# Designing a minibinder against RecX

The target is regulatory protein RecX from an Omnitrophica bacterium.

Target sequence: MLRKSNKDPFSRALGYAYRLLSVRGRSENELKARMKEKGYGRERIDEIILYLKDKGFIDDSKFARAWIEDRSQFKPKGVMALRDELFRKGLDRATIDGAIEDAGIDESKAARALAEEKCASFKGADAIKRKRSVYNHLARRGFSFSVINDIINTL

Starting binder sequence: SRLIRRLILLLTRRGLEEQAEAAFELLRERHGPAAYAPPPDEDEDDEEEFERLASSDDPEADRLVEAFGENTDEGIRAAYRAISQ

A model of the two together, with the target as the first chain:
């Protein structure tokens, strides 16, 4: 660590965690994994995580909220894609589900806007090819199958 | 929020943990939920760039750390001005 490391072991571990957080926001599990890779033991990591949570410097619910807000505004995605992305960032299922519910995402509205845009680009194509293209486009963006089917049945 | 995170890094490397915590509180206050998660396309490899900046002889960074590290009203205002730029 630093040459000024006459500090106790807790303070040294905390300094490392602060360095990781100074780069960007991180999930609890990502931080645990990085500290384990650095060589800290489980008990020390647990102490640091508890301290950071008590201080409000990490918060997986707020992580999920910020993640969803950014993607909902500029790059609409379906709920399935958002869940997958957050899971890969280390958040547990209960936290992800709660954040999705709290966000109040209108998948049908977002999916219809994308479907209408996609349909406009298929001028002259037959109806079967247009529906397949819309279906694949919406599925790739992670919209639920019930939402996609409702849209396809009303094209 | 990158400027505040750079300040946190520099304070942490100098062992100024109380000041680093104050800068974290500032980050949270200024950016809300965005303080907790990376932006959509941010690369995790930014750590090497932050380490390089923190170890360089940067007079501006040194002035920011010194002003904020004194934990005075003037030091806090100087850090706010620099971060707000």
């Amino acid at each position: 660590m630093l040459r000024k490391s006459n500090k106790d072991p807790f303070s040294r571990a905390l300094g490392y965690a602060y360095r990781l957080l100074s780069v960007r926001g991180r999930s609890e599990n990502e931080l645990k994994a990085r500290m384990k890779e650095k060589g800290y033991g489980r008990e020390r990591i647990d102490e640091i995580i508890l301290y950071l949570k008590d201080k409000g410097f990490i918060d997986d619910s707020k992580f999920a909220r910020a993640w969803i807000e950014d993607r909902s505004q500029f790059k609409p995605k379906g709920v399935m894609a958002l869940r997958d992305e957050l899971f890969r960032k280390g958040l547990d299922r209960a936290t992800i589900d709660g954040a999705i519910e709290d966000a109040g995402i209108d998948e049908s509205k977002a999916a219809r806007a994308l479907a209408e845009e996609k349909c406009a680009s298929f001028k002259g194509a037959d109806a079967i090819k247009r529906k397949r293209s819309v279906y694949n486009h919406l599925a790739r963006r992670g919209f639920s199958f019930s939402v996609i089917n409702d849209i396809i049945n009303t094209l | 929020s990158r400027l505040i995170r750079r300040l946190i890094l520099l304070l942490t490397r100098r062992g100024l943990e109380e000041q680093a915590e104050a800068a974290f509180e500032l980050l949270r206050e200024r950016h809300g939920p965005a303080a907790y998660a990376p932006p959509p396309d941010e690369d995790e490899d930014d750590e090497e760039e932050f380490e390089r900046l923190a170890s360089s002889d940067d007079p501006e960074a040194d002035r920011l750390v010194e002003a904020f590290g004194e934990n005075t009203d003037e030091g806090i205002r100087a850090a706010y001005r620099a971060i707000s730029q």

All structures and effects on binding described here are computed predictions, not laboratory measurements.

## Glu21Met and Ala37Gln

Binder Glu21, in helix 2, hydrogen-bonds to target Tyr18 and Tyr51, forms a salt bridge with Lys55 and rests against Phe57. The binder's loop residue Ala37 touches target Phe63.

Predicted affinity falls sharply, and the mutant cannot be placed reliably on the target. Methionine cannot reproduce the carboxylate's polar bonds, a likely cost, though the glutamine may contribute too.

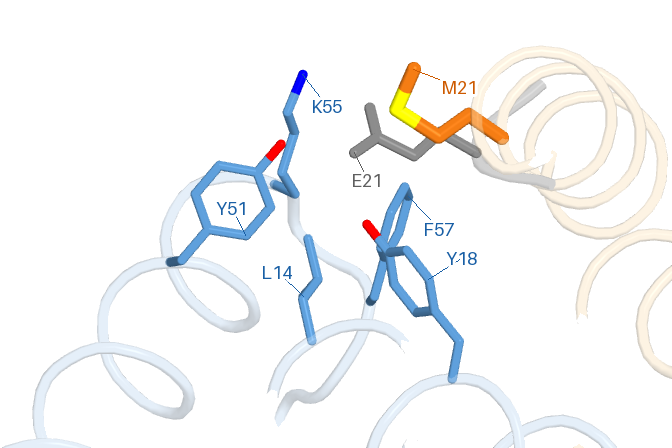
Glu21Met laid onto the earlier pose near target Tyr18, Tyr51, Lys55 and Phe57, with the old side chain gray, the new one orange and target residues blue. Here and below, any dashes link polar atoms that lie close in one sampled model; the description keeps to bonds found in a majority of the models.

## Glu51Gln

Binder Glu51, in helix 3, has no persistent contact with the target.

Predicted affinity is essentially unchanged. Glutamine finds no partner either, so the charge seems dispensable here, although some binder contacts with target Lys7 drop away. The starting design remains the parent sequence.

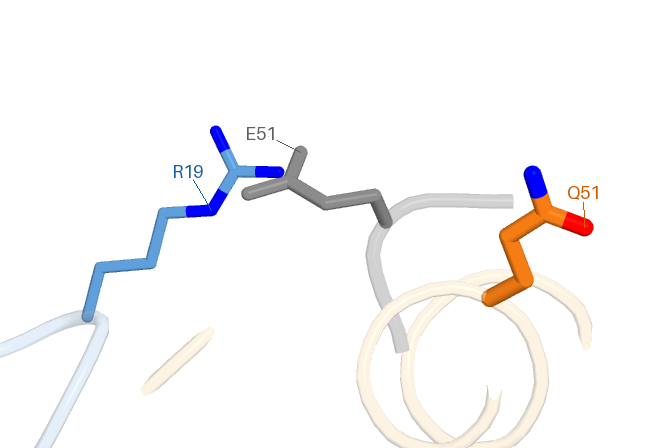
Glu51Gln with target Arg19.

## Tyr36Asn, Pro39Leu and Glu51Phe

Binder Tyr36 lies across target residues Gly56 to Asp59 and Lys62, hydrogen-bonding to the backbones of Gly56 and Arg26. Binder Pro39 only grazes target Asp70 and Arg71, and Glu51 has no steady partner.

This mutant is predicted to bind far more weakly, with no dependable pose. Losing the tyrosine's broad ring is the obvious suspect, but the three swaps cannot be separated.

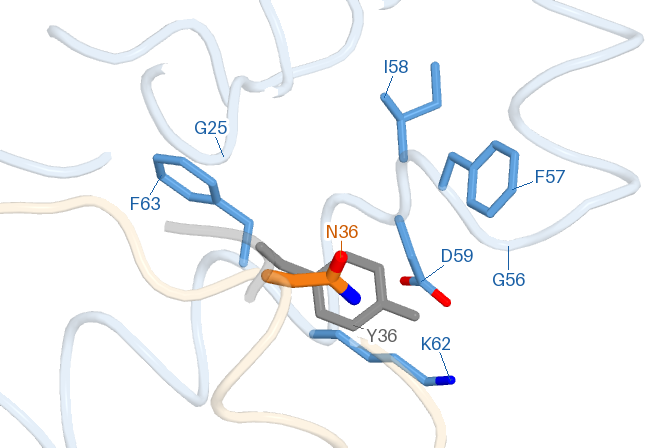
Tyr36Asn with target Gly56, Phe57, Ile58, Asp59 and Lys62.

## Glu21Asp

This swap keeps the charge that binder Glu21 offers to target Tyr18, Tyr51 and Lys55, but shortens the side chain by one methylene.

Predicted affinity is much lower, and no convincing complex emerges. The position apparently needs reach as well as charge: methionine has the length, aspartate has the carboxylate, and only glutamate has both.

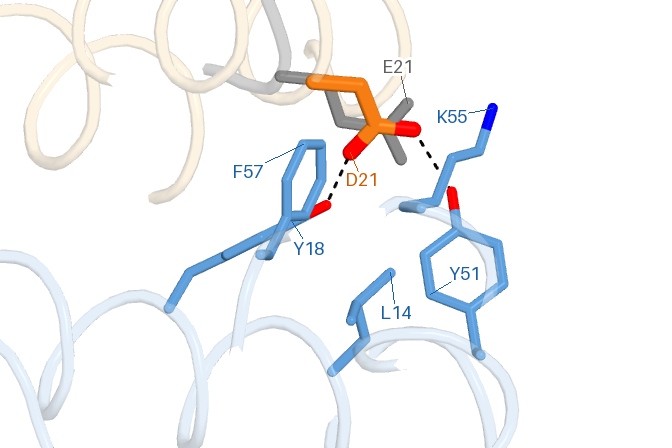
Glu21Asp with target Tyr18, Tyr51, Lys55 and Phe57.

## Ala37Ser

Binder Ala37, in the long loop after helix 2, packs against target Phe63.

Serine is predicted to improve binding, and this mutant becomes the parent sequence. Residue 37 now makes a backbone-to-backbone hydrogen bond with target Gly25. Binder Arg5 and Thr12 also gain hydrogen bonds, to target Ser22 and Arg19, while a few packing contacts go. Since the new bond at 37 uses the main chain, serine probably helps by changing how the loop sits.

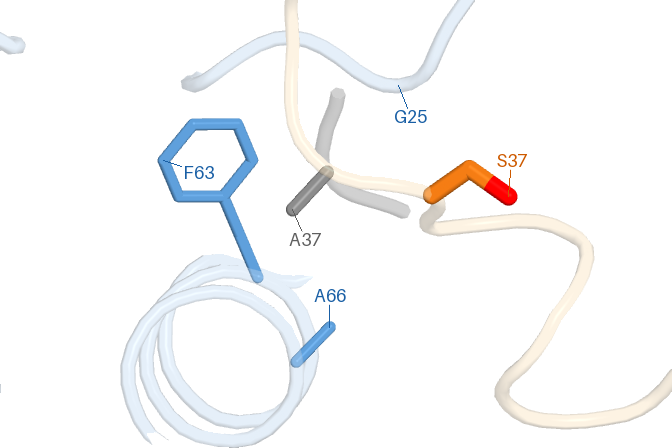
Ala37Ser with target Gly25, Phe63 and Ala66.

## Leu9Gln, Glu42Arg and Glu49Ile

In the binder, Leu9 of helix 1 leans on target Arg19, and loop residue Glu42 pairs with target Lys89. Glu49, in helix 3, touches target Val23 and forms salt bridges with Arg24 and Arg26.

The mutant scores far below the parent sequence in predicted binding. Gln9 hydrogen-bonds to the backbone of target Ser22 and Ile49 still touches Val23, but Arg42 has no partner and the salt bridges from both glutamates are gone. Removing acids opposite a basic surface is a plausible cause.

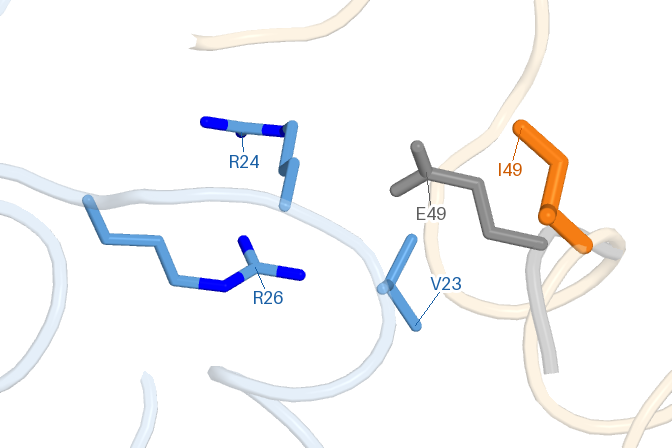
Glu49Ile with target Val23, Arg24 and Arg26.

## Leu9Ala, Thr12Val and Phe24Leu

Binder Leu9 contacts target Arg19. Binder Thr12, a turn along helix 1, packs against target Tyr18 and Arg19 and hydrogen-bonds to the latter. Binder Phe24, in helix 2, covers target Tyr18, Leu21 and Phe57.

Predicted affinity rises, and all three swaps are carried forward. Ala9 just brushes target Ser22, Val12 keeps the packing without the hydrogen bonds, and Leu24 retains Tyr18 and Phe57. Smaller or less polar side chains may let the helices settle more comfortably, but the contacts do not really explain the gain.

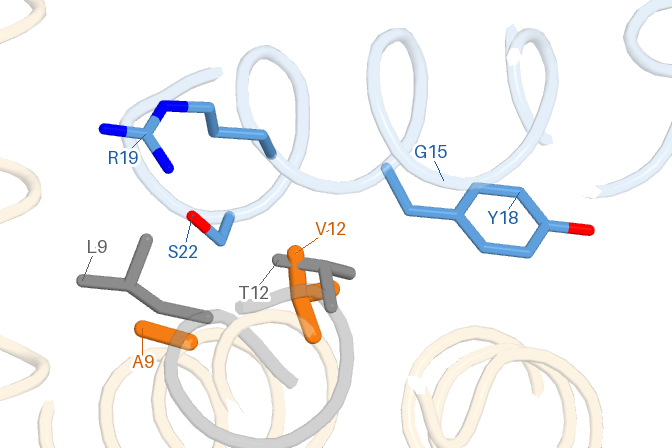
Thr12Val and Leu9Ala with target Gly15, Tyr18, Arg19 and Ser22.

## Arg28Gln

Binder Arg28, in helix 2, hydrogen-bonds to the backbone of target Lys55 and touches Gly56.

The mutant scores about level with the parent sequence in the prediction and is not kept. Glutamine bonds to the backbone of target Gly56 instead and lies against Phe57, apparently an even trade.

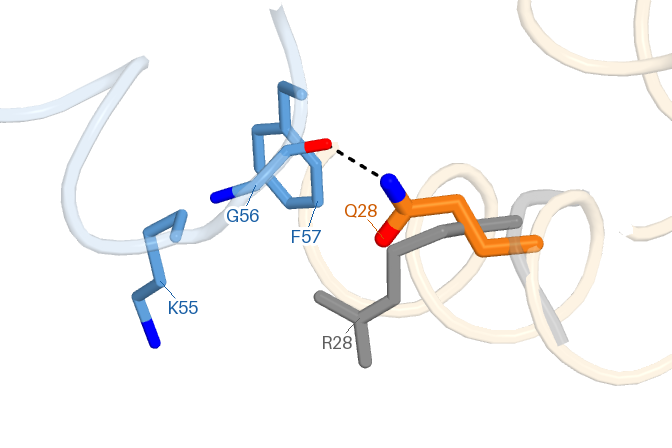
Arg28Gln with target Lys55, Gly56 and Phe57.

## Pro40Tyr

Binder Pro40 sits in the long loop, with no lasting target contact in the parent sequence.

Predicted affinity hardly moves, and proline stays. The tyrosine makes no steady contact either. The loop gains packing against target Ala66 and Arg24 while binder Asp41 loses its salt bridge to target Arg71, changes that may cancel.

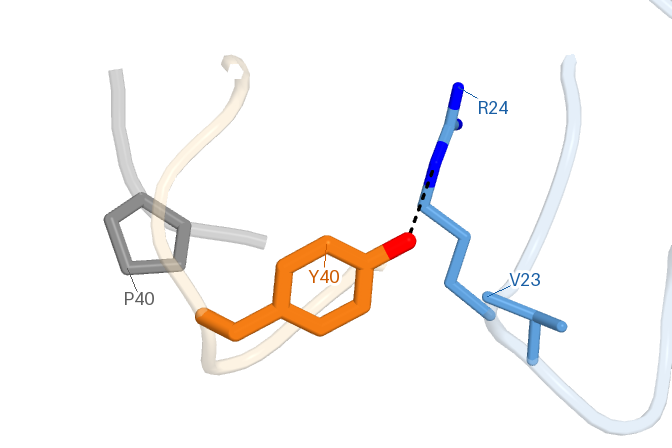
Pro40Tyr near target Val23 and Arg24, with the old binder laid onto the new pose.

## Arg5Leu, Glu49Asp and Phe50His

Binder Arg5, in helix 1, hydrogen-bonds to the backbones of target Leu21 and Ser22 and lies against Arg24. Binder Glu49 and Phe50 touch target Val23 and Arg19, respectively.

Together these swaps are predicted to impair binding severely, leaving the pose uncertain. Leucine cannot donate arginine's side-chain hydrogen bonds, which may matter most, but the helix 3 swaps could share the responsibility.

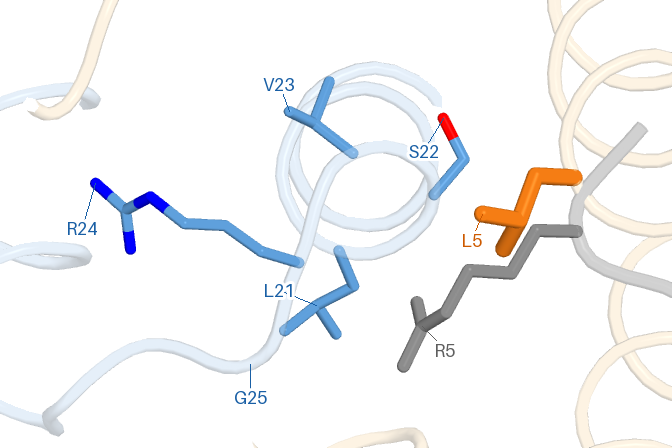
Arg5Leu with target Leu21, Ser22, Val23 and Arg24.

## Ala61Lys and Ala78Glu

These binder alanines, in helices 4 and 5, make no steady contact with the target.

Predicted affinity is about the same, and neither swap is retained. The new charges also go unpaired, as expected away from the interface.

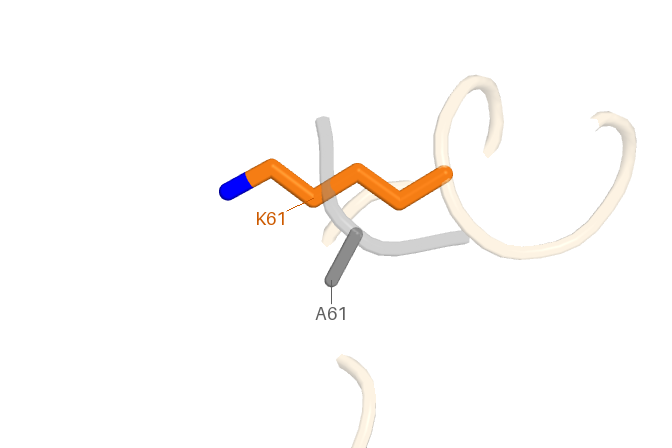
Ala61Lys, with no target residue close enough to draw.

## Leu53Trp

Binder Leu53, in helix 3, rests on target Val23.

With tryptophan, predicted affinity is lower. The indole still touches Val23, but binder Arg5 loses its hydrogen bond to target Ser22, and binder Asp41 its salt bridge to target Arg71. The extra bulk probably nudges the binder out of position.

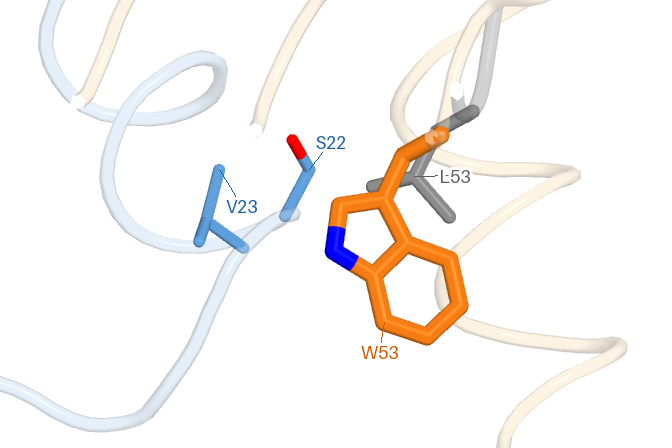
Leu53Trp with target Ser22 and Val23.

## Pro33Asp and Pro39Gly

Both prolines belong to the binder's long loop. Pro33 skims target Ala66, and Pro39 packs against target Arg24.

The mutant is predicted to bind more tightly and becomes the parent sequence. Asp33 forms a salt bridge with target Arg65, while Gly39 makes only glancing contact with Asp70 and Arg71. Binder Ser37 regains its backbone bond to target Gly25, which had lapsed, and adds a hydrogen bond to Asp70. An unfavorable approach of binder Asp46 to target Glu30 also disappears. The new charge, a more pliable loop, or both could be responsible.

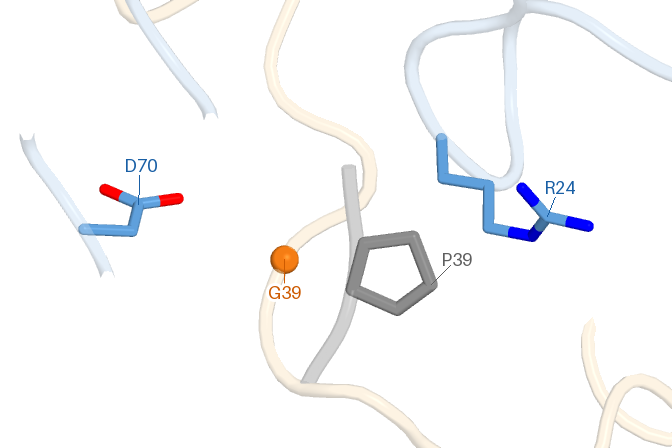
Pro39Gly with target Arg24 and Asp70.

## Leu24Pro, Asp33Asn and Gly39Ser

Binder Leu24 packs against target Tyr18 and Phe57, Asp33 pairs with target Arg65, and Gly39 lies lightly against target Asp70 and Arg71.

Predicted affinity falls steeply, and there is no trustworthy pose. Proline probably distorts helix 2, which also carries Glu21. Asparagine gives up the charge at 33 as well, so the cause is not isolated.

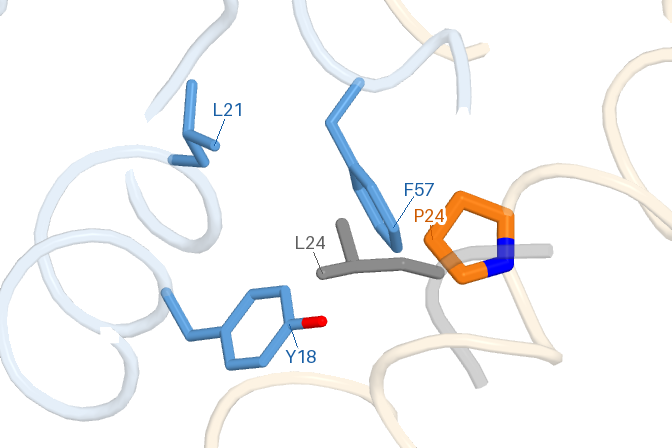
Leu24Pro with target Tyr18, Leu21 and Phe57.

## Glu17Leu, Arg28Val and Asp46Pro

Binder Glu17, in helix 2, forms a salt bridge with target Lys7 and touches Gly15, while Arg28 bonds to the backbone of target Lys55. Binder Asp46, in helix 3, pairs with target Arg26 and Arg34 and touches Leu20.

Predicted affinity holds roughly steady, and the parent sequence stands. Leu17 packs against target Ser11 and Gly15, Val28 grazes Gly56 and Phe57, and Pro46 packs against Leu20 and Arg34. The lost polar bonds are either worth little or offset by nonpolar packing.

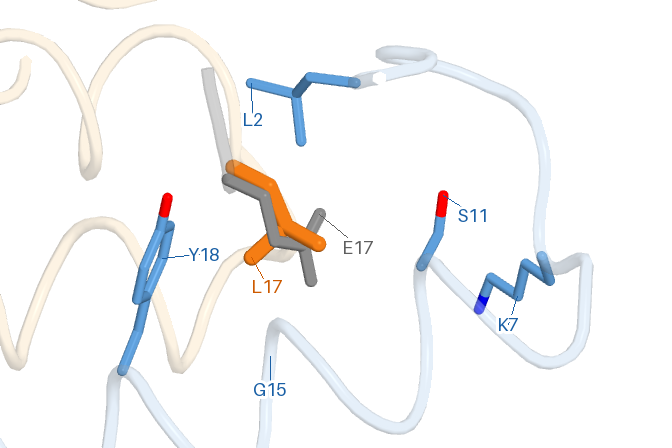
Glu17Leu with target Lys7, Ser11, Gly15 and Tyr18.

## Glu17Arg, Ser37Gly and Gly39Ile

Binder Glu17 pairs with target Lys7, Ser37 bonds to target Gly25 and Asp70, and Gly39 sits at the edge of target Asp70 and Arg71.

Predicted affinity is far lower. The binder shifts, none of the new residues holds a contact, and binder Glu21 and Leu53 lose their packing on target Phe57 and Val23. Repulsion between Arg17 and target Lys7 could contribute, as could a rearranged loop.

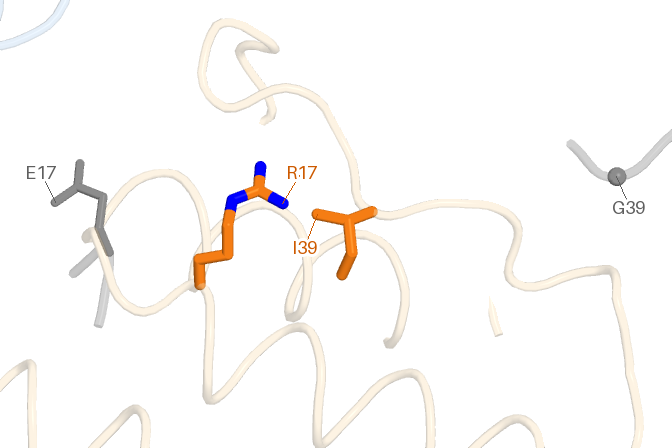
Glu17Arg and Gly39Ile, with the old binder laid onto the new pose and no target residue close enough to draw.

## Glu17Leu

Here binder Glu17, the partner of target Lys7, is swapped alone.

There is no appreciable change in predicted affinity, so glutamate stays. Leucine again packs against target Ser11 and Gly15, and the backbone bond from binder Gly15 to target Lys7 is lost. The salt bridge appears replaceable by packing.

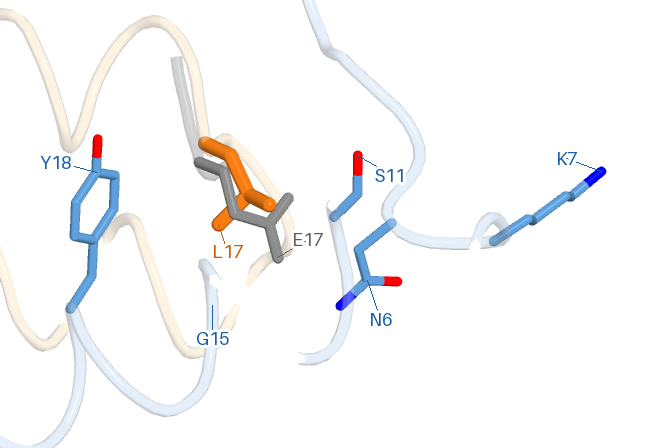
Glu17Leu with target Asn6, Lys7, Ser11, Gly15 and Tyr18.

## Ala78Glu

Binder Ala78, in helix 5, does not engage the target.

In the prediction, this mutant scores on a par with the parent sequence and is not adopted. The glutamate is presumably too distant to matter.

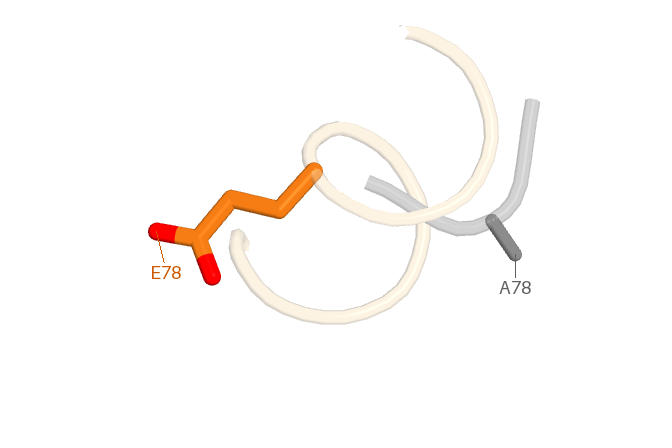
Ala78Glu, with the old binder laid onto the new pose and no target residue close enough to draw.

## What RecX wants from a binder

The best design carries Leu9Ala, Thr12Val, Phe24Leu, Pro33Asp, Ala37Ser and Pro39Gly. It is predicted to bind far more tightly than the starting design, with a confidently modelled interface.

Final binder sequence: SRLIRRLIALLVRRGLEEQAEAALELLRERHGDAAYSPGPDEDEDDEEEFERLASSDDPEADRLVEAFGENTDEGIRAAYRAISQ

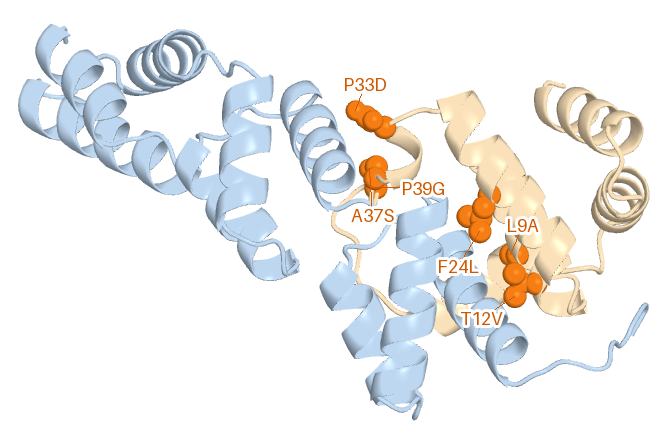
The final complex, with the target pale blue, the binder pale orange and the side chains that differ from the start as orange spheres.

The predictions most clearly favor glutamate at binder position 21, long enough to reach target Tyr18, Tyr51 and Lys55. Beside it, medium-sized nonpolar residues, binder Val12 and Leu24, suit target Tyr18 and its neighbors Arg19 and Phe57. Binder Arg5, bonding to the target backbone at Leu21, and Tyr36, spread over the target's Gly56 loop, look worth keeping, though neither was swapped alone.

In the binder's long loop, the predictions favor serine at 37 and, as a pair, aspartate at 33 and glycine at 39, with Pro38 resting on target Phe63 and Trp67. Acidic side chains from binder Glu44 to Glu51 complement target Arg19, Arg24, Arg26 and Arg34, although not every salt bridge is needed. Binder positions 17 and 28 accept some uncharged replacements, and the swaps at 40, 61 and 78 make little predicted difference.

The predictions argue against shortening Glu21 or putting tryptophan at binder position 53, opposite target Val23. On the weaker evidence of combined swaps, they also disfavor proline within helix 2, bulky residues at 39, and positive charges facing the target's lysines.